# A nanobody against a molybdopterin synthase sulfur carrier subunit

Our starting design was a 126-residue nanobody, set against the molybdopterin synthase sulfur carrier subunit from Planctomycetota.

The target: MIRVEFYGIARARAGVAQVDIEAATLGAAVNLLGQKFPDLASECFQGQQLRSGYLANINGQQFTTDASHQLLDGDNLLILSADAGG

The starting binder: QVQLQESGGGLVQAGGSLTLSCAVSGLHLHNNTMGWFRQAPGKEREFVAAIMWFVGVAYYTDSVKGRFTISRDNAKNTVFLQMNSLKPEDTAVYYCAAFKPGAGAWLDDEGYYDYWGQGTQVTVSS

Modelled complex:
């Protein structure tokens, strides 16, 4: 189980601060989140990728946009803006 | 021009507390991660704590979890490190640092930090 936290524009488009999902990779998580939150998908995602201007962060430690990045049970996935609007 | 200025260091007995401050000028912190690192005599500089400025999310090295708290004051453009339950092992020069995040970066790797302060000495006596 992965805790997903949304910040900035992603939070506004998701309409919630956080959600729990099951996903083994960032790409799988982005796909599931896009199905659950269509406004989030249209603004922040393209396929299984984050759009330019957005970053993921794993556990508050590592920034990534790599769709193949592995996610483990108990991970926190933060969805962030990369720019000053952010 | 960017300046990071640490203050608040000093001598304290074991079990005591100190608060370090880092005032930042010349840098728009909204898009930045702020970090604290420390270097004890004869040792490599090591990560202590970092905070993603906009979101307020903090990350700590294991040896300080539960004892140290990083925070920021948006109005003063200042980051803080509250250090409680200090141990002699915490004796070091403490450095404030900043970088703008990008994919592949790690908050606990000093190699990603672009701006550094001059350091402030913390000495914990037994």
């Amino acid at each position: 189980m992965i805790r997903v936290e949304f910040y900035g524009i992603a939070r506004a488009r998701a309409g919630v601060a956080q959600v729990d999902i099951e996903a083994a990779t960032l790409g799988a998580a982005v796909n599931l989140l896009g199905q659950k939150f269509p406004d989030l998908a249209s603004e922040c995602f393209q396929g299984q990728q984050l759009r330019s201007g957005y970053l993921a962060n794993i556990n508050g430690q590592q920034f990534t946009t790599d769709a193949s990045h592995q996610l483990l049970d108990g991970d926190n996935l933060l969805i962030l803006s990369a720019d000053a609007g952010g | 021009q960017v300046q990071l200025q640490e203050s608040g260091g000093g001598l304290v007995q074991a079990g005591g507390s100190l608060t370090l401050s880092c005032a930042v000028s010349g840098l728009h912190l909204h898009n930045n991660t702020m970090g604290w690192f420390r270097q004890a005599p004869g040792k490599e500089r090591e990560f202590v704590a970092a905070i993603m400025w906009f979101v307020g999310v903090a990350y700590y090295t294991d040896s300080v979890k539960g004892r140290f708290t990083i925070s920021r004051d948006n109005a003063k453009n200042t980051v803080f490190l509250q250090m409680n339950s200090l141990k002699p092992e915490d004796t070091a020069v403490y450095y404030c640092a900043a970088f703008k995040p990008g994919a592949g970066a790690w908050l606990d790797d000093e190699g990603y930090y672009d701006y550094w302060g001059q350091g402030t000495q913390v000495t914990v006596s037994s």

Numbering runs sequentially along each chain, without an antibody scheme. Every structure, and every verdict on binding, came from computation rather than measurement.

The binder's CDR3 lay along a target strand, with Gly104, Ala105 and Leu107 forming backbone hydrogen bonds to the strand's Phe63 and Gln61. CDR2 covered the target's Tyr7, Asn57, Gly60, Leu78 and Leu80, while CDR1 reached its Asp83. Each candidate was made from, and compared with, the best design so far, which we'll call the parent.

## 1. F54Q

We began in CDR2, where Phe54 only grazed the target's Gly8. With F54Q installed, the binder was predicted to bind about equally well, so the parent stayed. Glutamine merely brushed the target's Ser81, suggesting that neither side chain contributed much.

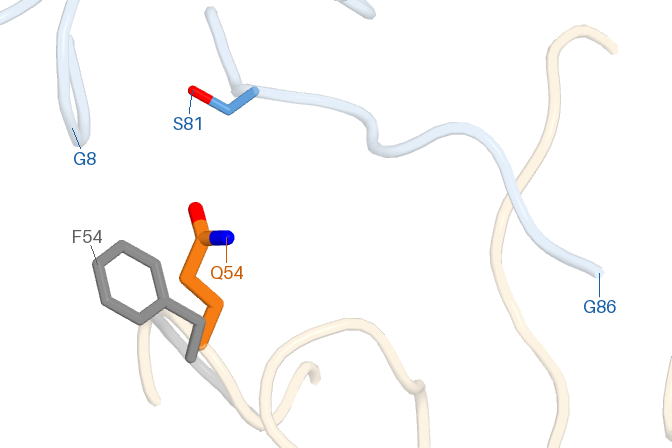
F54Q near the target's Gly8 and Ser81, with the old side chain gray, the new one orange and target residues blue. Here and below, any dashes link polar atoms that lie close in one sampled model; only those that persist from model to model count as bonds in the text.

## 2. V55I and P101M

The binder's Val55 rested on the target's Tyr7 and Leu80, and its Pro101 on Phe63. With both mutations present, the predicted hold tightened, and this candidate became the parent.

Ile55 kept only Tyr7, while Met101 reached both Phe63 and Leu80. The binder's Phe99 also met Phe63, although its Ala103 left the target's Thr64. Fuller coverage of this hydrophobic patch probably helped, but we cannot credit either mutation alone.

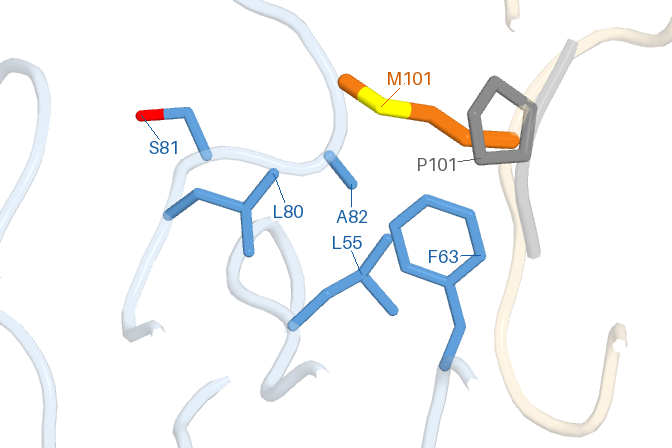
P101M among the target's Leu55, Phe63 and Leu80.

## 3. W106N

In CDR3, Trp106 lay across the target's Gln61 and Gln62. After W106N, the complex was expected to form far less readily. Asparagine hardly reached either glutamine, and the binder's Leu107 lost the target's Gly60. The side chain was probably too short to cover the strand.

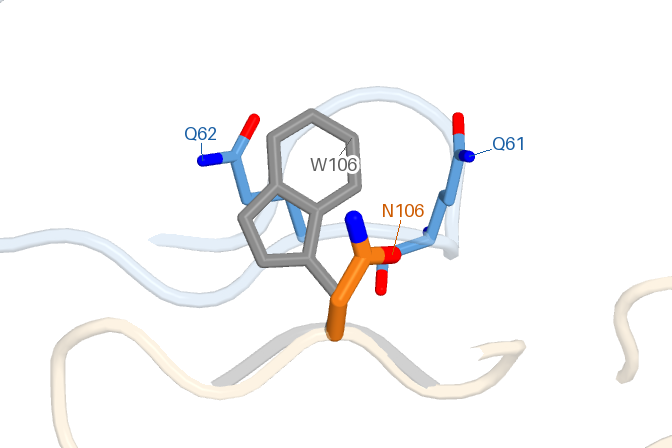
W106N beside the target's Gln61 and Gln62.

## 4. A103E

The parent's Ala103 lightly touched the target's Leu55, Phe63 and Thr65. When the binder carried A103E, its predicted affinity fell. Glutamate settled against Thr65 and hydrogen-bonded to it, but the binder's Met52 lost the target's Asn57. Accommodating a larger, charged group may have cost more than the bond repaid.

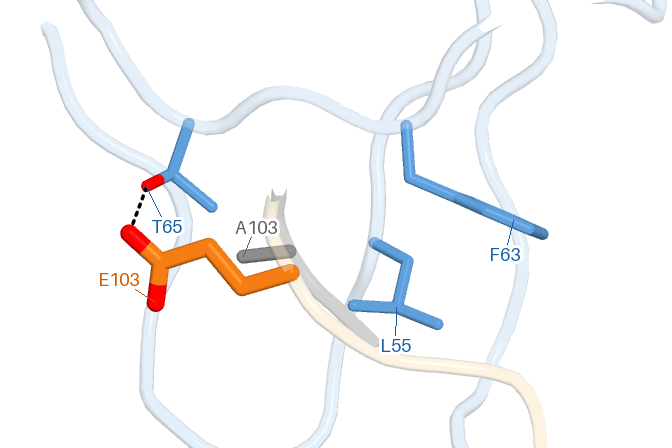
A103E near the target's Leu55, Phe63 and Thr65.

## 5. F54R

Back in CDR2, Phe54 had no consistent target contact in the parent. F54R gave a far inferior binder in the prediction, one that could not be placed reliably on the target. A long, charged side chain may sit badly near the hydrophobic patch, but the contacts don't settle this.

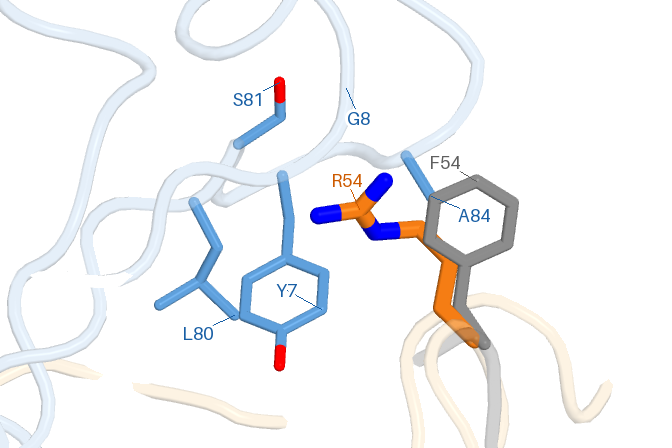
F54R, overlaid on the parent's pose, near the target's Tyr7, Leu80 and Ala84.

## 6. V57G and L107P

The binder's Val57 touched the target's Tyr7 and Leu78. Its Leu107 lay against Gly60, Gln61 and Phe63, with a backbone hydrogen bond to Gln61. With V57G and L107P together, the modelled hold loosened drastically, and no dependable pose emerged.

Glycine has no side chain to bury, and proline has no backbone NH to offer a strand. Either could have done the damage.

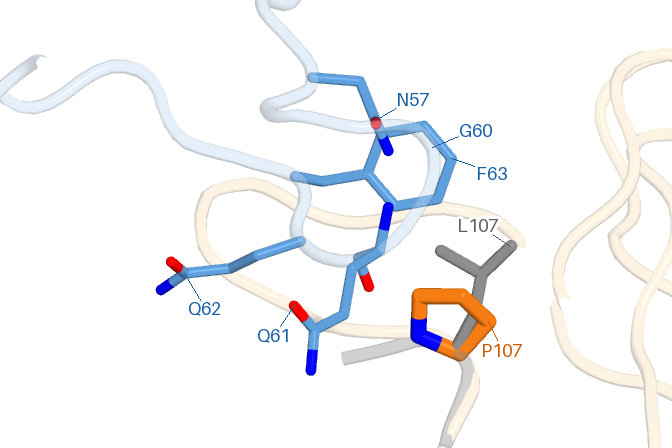
L107P, overlaid on the parent's pose, beside the target's Gly60, Gln61 and Phe63.

## 7. L107W

Next, L107W alone replaced that leucine, which sat against the target's Gly60, Gln61 and Phe63. The complex was predicted to form far less readily, and its arrangement was uncertain. Tryptophan's bulk probably kept the two backbones from pairing.

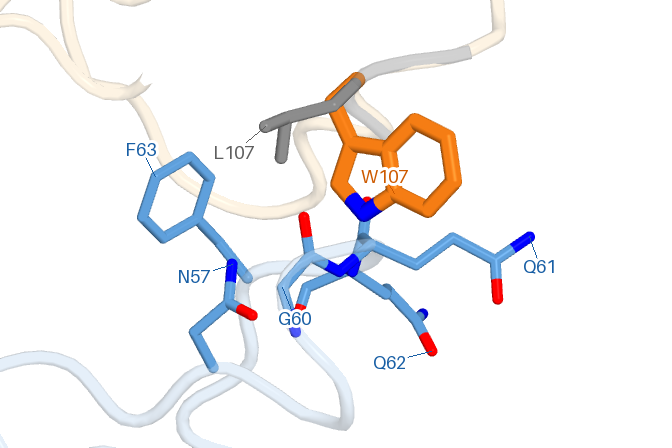
L107W, overlaid on the parent's pose, beside the target's Gly60, Gln61 and Phe63.

## 8. Y59T and W106N

The binder's Tyr59 touched the target's Gly60 and Gln61, hydrogen-bonding to the latter, while Trp106 covered Gln61 and Gln62. With Y59T and W106N, computed affinity fell steeply.

Thr59 kept only Gly60, Asn106 kept only Gln62, and the binder's Leu107 lost Gly60. Since W106N had already fared very badly alone, we learned little about threonine.

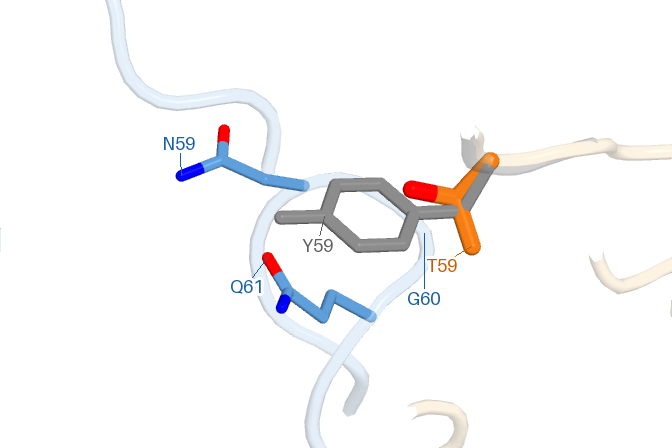
Y59T near the target's Asn59, Gly60 and Gln61.

## 9. F54I

Here F54I replaced the CDR2 phenylalanine that lacked a steady partner. The result was a roughly equivalent binder by prediction, and the parent stayed. Ile54 grazed the target's Leu80 and neighboring Ile55 gained contact with it, while the binder's Asn31 lost a hydrogen bond to the target's Asp83. These changes may have cancelled out.

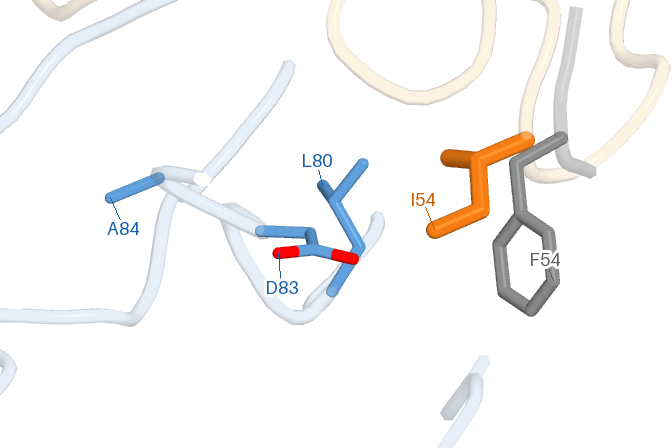
F54I near the target's Leu80, Asp83 and Ala84.

## 10. W106R

The parent's Trp106 still spanned the target's Gln61 and Gln62. With W106R present, the predicted hold tightened, making this the new parent.

Arginine kept both contacts and added a hydrogen bond to Gln62. It probably suited this polar surface because it combined the reach that asparagine lacked with a hydrogen-bonding tip.

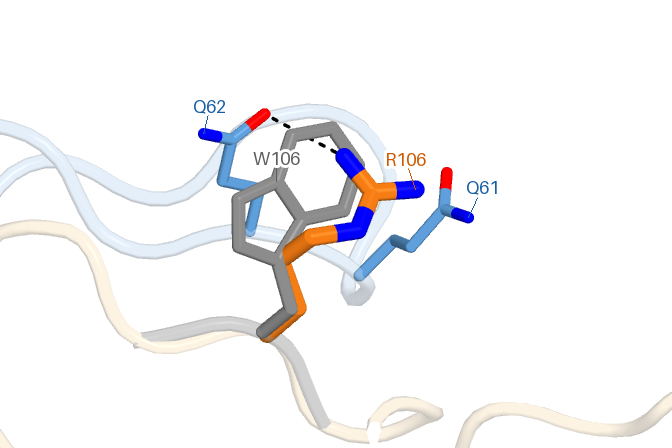
W106R beside the target's Gln61 and Gln62.

## 11. N31L and F99W

The binder's Asn31 touched the target's Asp83 and hydrogen-bonded to the backbone of Ala84, while its Phe99 rested on Phe63. After N31L and F99W, the modelled complex formed much less readily.

Leu31 lay along the target's Ala82, Asp83 and Ala84 without that bond, and Trp99 kept Phe63. Elsewhere, the binder's Ala103 lost the target's Thr65, and its Leu107 lost Gly60. The missing bond, a crowded CDR3, or both could have been responsible.

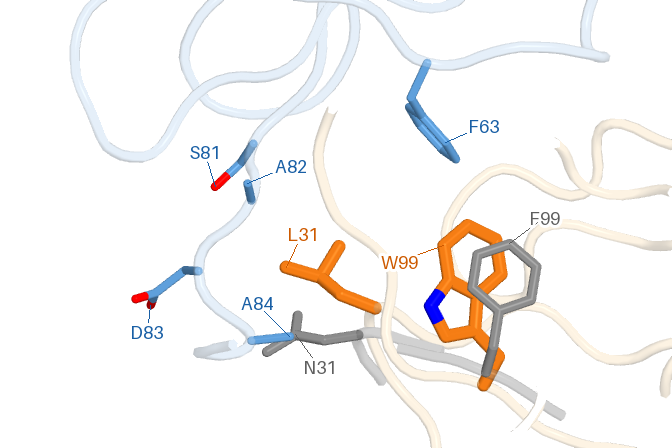
N31L and F99W with the target's Phe63, Ala82, Asp83 and Ala84.

## 12. I55L and A103M

The binder's Ile55 leaned on the target's Tyr7, and its Ala103 on Thr65. When it carried I55L and A103M, its expected affinity plunged, and its position on the target became unclear. Methionine may have been too large at 103, but leucine's different branching at 55 could also have mattered.

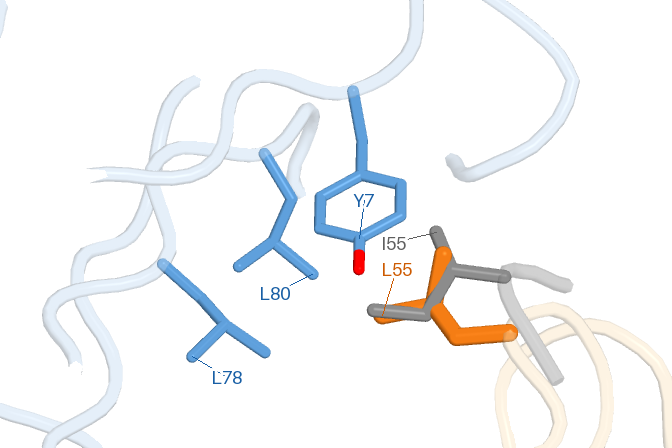
I55L near the target's Tyr7, Leu78 and Leu80.

## 13. D108N

In CDR3, Asp108 touched and hydrogen-bonded to the target's Gln61. D108N produced an inferior binder in the prediction, with asparagine keeping no stable target contact. The two side chains are similar in size, so the carboxylate, a stronger hydrogen-bond acceptor, was probably what counted.

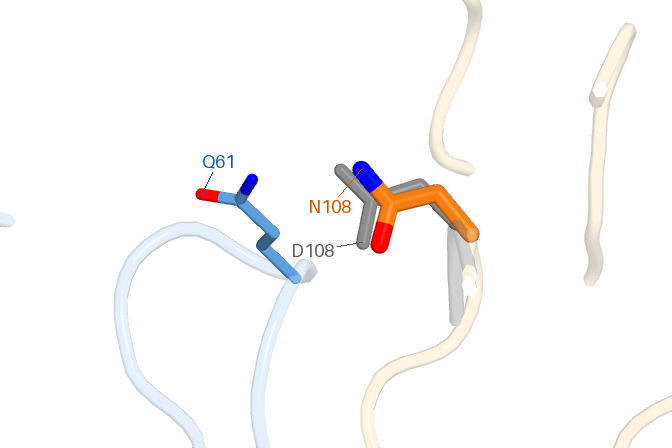
D108N beside the target's Gln61.

## 14. F99S

The binder's Phe99 met the target's Phe63. With F99S present, the computed hold loosened greatly. Serine found no lasting partner, and the binder's Asn31, Ala103 and Leu107 lost contact with the target's Asp83, Thr65 and Gly60, respectively. Such scattered losses suggested that the ring also braced the binding loops.

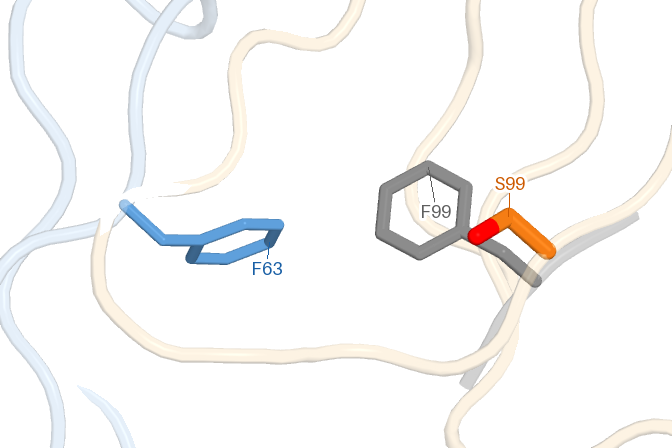
F99S near the target's Phe63.

## 15. Y59F

Y59F removed the hydroxyl from the binder's Tyr59, which touched the target's Gly60 and hydrogen-bonded to Gln61. The complex was predicted to form about as readily, and the parent was retained. Phenylalanine still lay against both residues, so the hydrogen bond appeared dispensable.

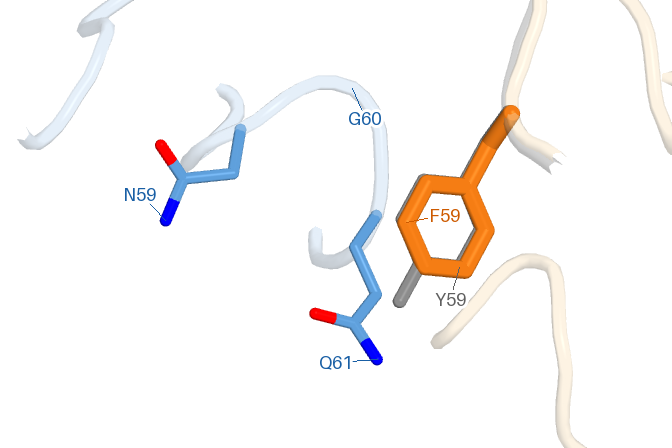
Y59F beside the target's Asn59, Gly60 and Gln61.

## 16. M52K and R106Q

The binder's Met52 sat against the target's Gly60 and Phe63, while Arg106 covered Gln61 and hydrogen-bonded to Gln62. With M52K and R106Q, predicted affinity dropped sharply, and no trustworthy pose was found. Lysine may have buried a charge against Phe63, and glutamine offered less reach than arginine, but their effects could not be separated.

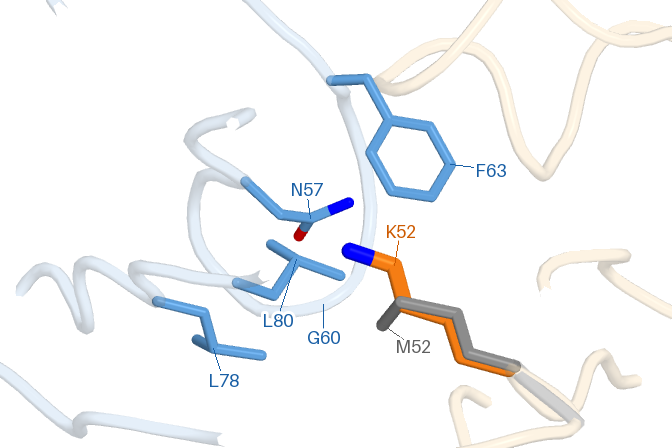
M52K, overlaid on the parent's pose, near the target's Asn57, Gly60 and Phe63.

## 17. L107V

The parent's Leu107 touched the target's Gly60, Gln61 and Phe63, with its backbone bonded to Gln61. With L107V installed, the binder was predicted to be superior, and it became the parent.

Valine kept the bond and the contact with Gln61 but gave up the others, and the binder's Asn31 lost its bond to the target's Ala84. The contacts therefore don't explain the gain. Perhaps compact, β-branched valine favored the extended backbone needed for strand pairing.

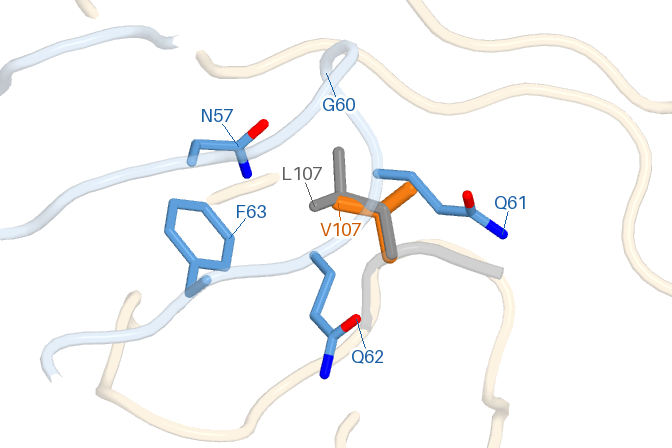
L107V beside the target's Gly60, Gln61 and Phe63.

## 18. A103V

The binder's Ala103 rested on the target's Thr65. With A103V present, the modelled hold loosened, so the parent stayed. Valine only skimmed the target's Leu55, Phe63 and Thr65, although the binder's Asn31 regained its bond to Ala84. As with glutamate, extra bulk seemed unwelcome here.

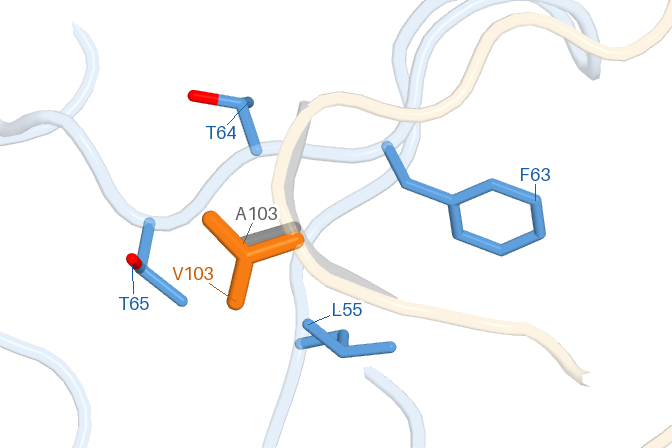
A103V near the target's Leu55, Phe63 and Thr65.

## What this target wants from a binder

The best design was candidate 17, carrying V55I, P101M, W106R and L107V. It was predicted to bind far better than the start, with a confidently modelled interface.

Its sequence: QVQLQESGGGLVQAGGSLTLSCAVSGLHLHNNTMGWFRQAPGKEREFVAAIMWFIGVAYYTDSVKGRFTISRDNAKNTVFLQMNSLKPEDTAVYYCAAFKMGAGARVDDEGYYDYWGQGTQVTVSS

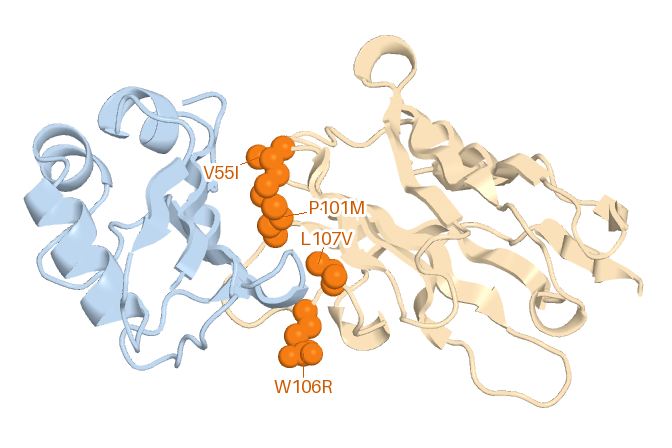
The final complex, with the target pale blue, the binder pale orange and the side chains that differ from the start as orange spheres.

The predictions favored a CDR3 paired with the target's strand, through backbone bonds from binder positions 104 and 105 to Phe63 and from 107 to Gln61. Along it, they preferred small alanine at 103, long, hydrogen-bonding arginine at 106, compact valine at 107 and aspartate at 108.

Around that strand, they favored hydrophobic cover: the binder's Met52, Phe99 and Met101 on the target's Phe63, its Ile55 on Tyr7 and its Val57 on Leu78. Of these, only position 99 was tested alone. The binder's Asn31 added a backbone-directed hydrogen bond at the target's Ala82. Either tyrosine or phenylalanine served at binder position 59, and 54 tolerated glutamine or isoleucine.

The predictions argued against arginine at 54, serine at 99, larger residues at 103, asparagine at 106 or 108, and tryptophan at 107. Proline at 107 and lysine at 52 also looked risky, though each appeared only alongside another mutation.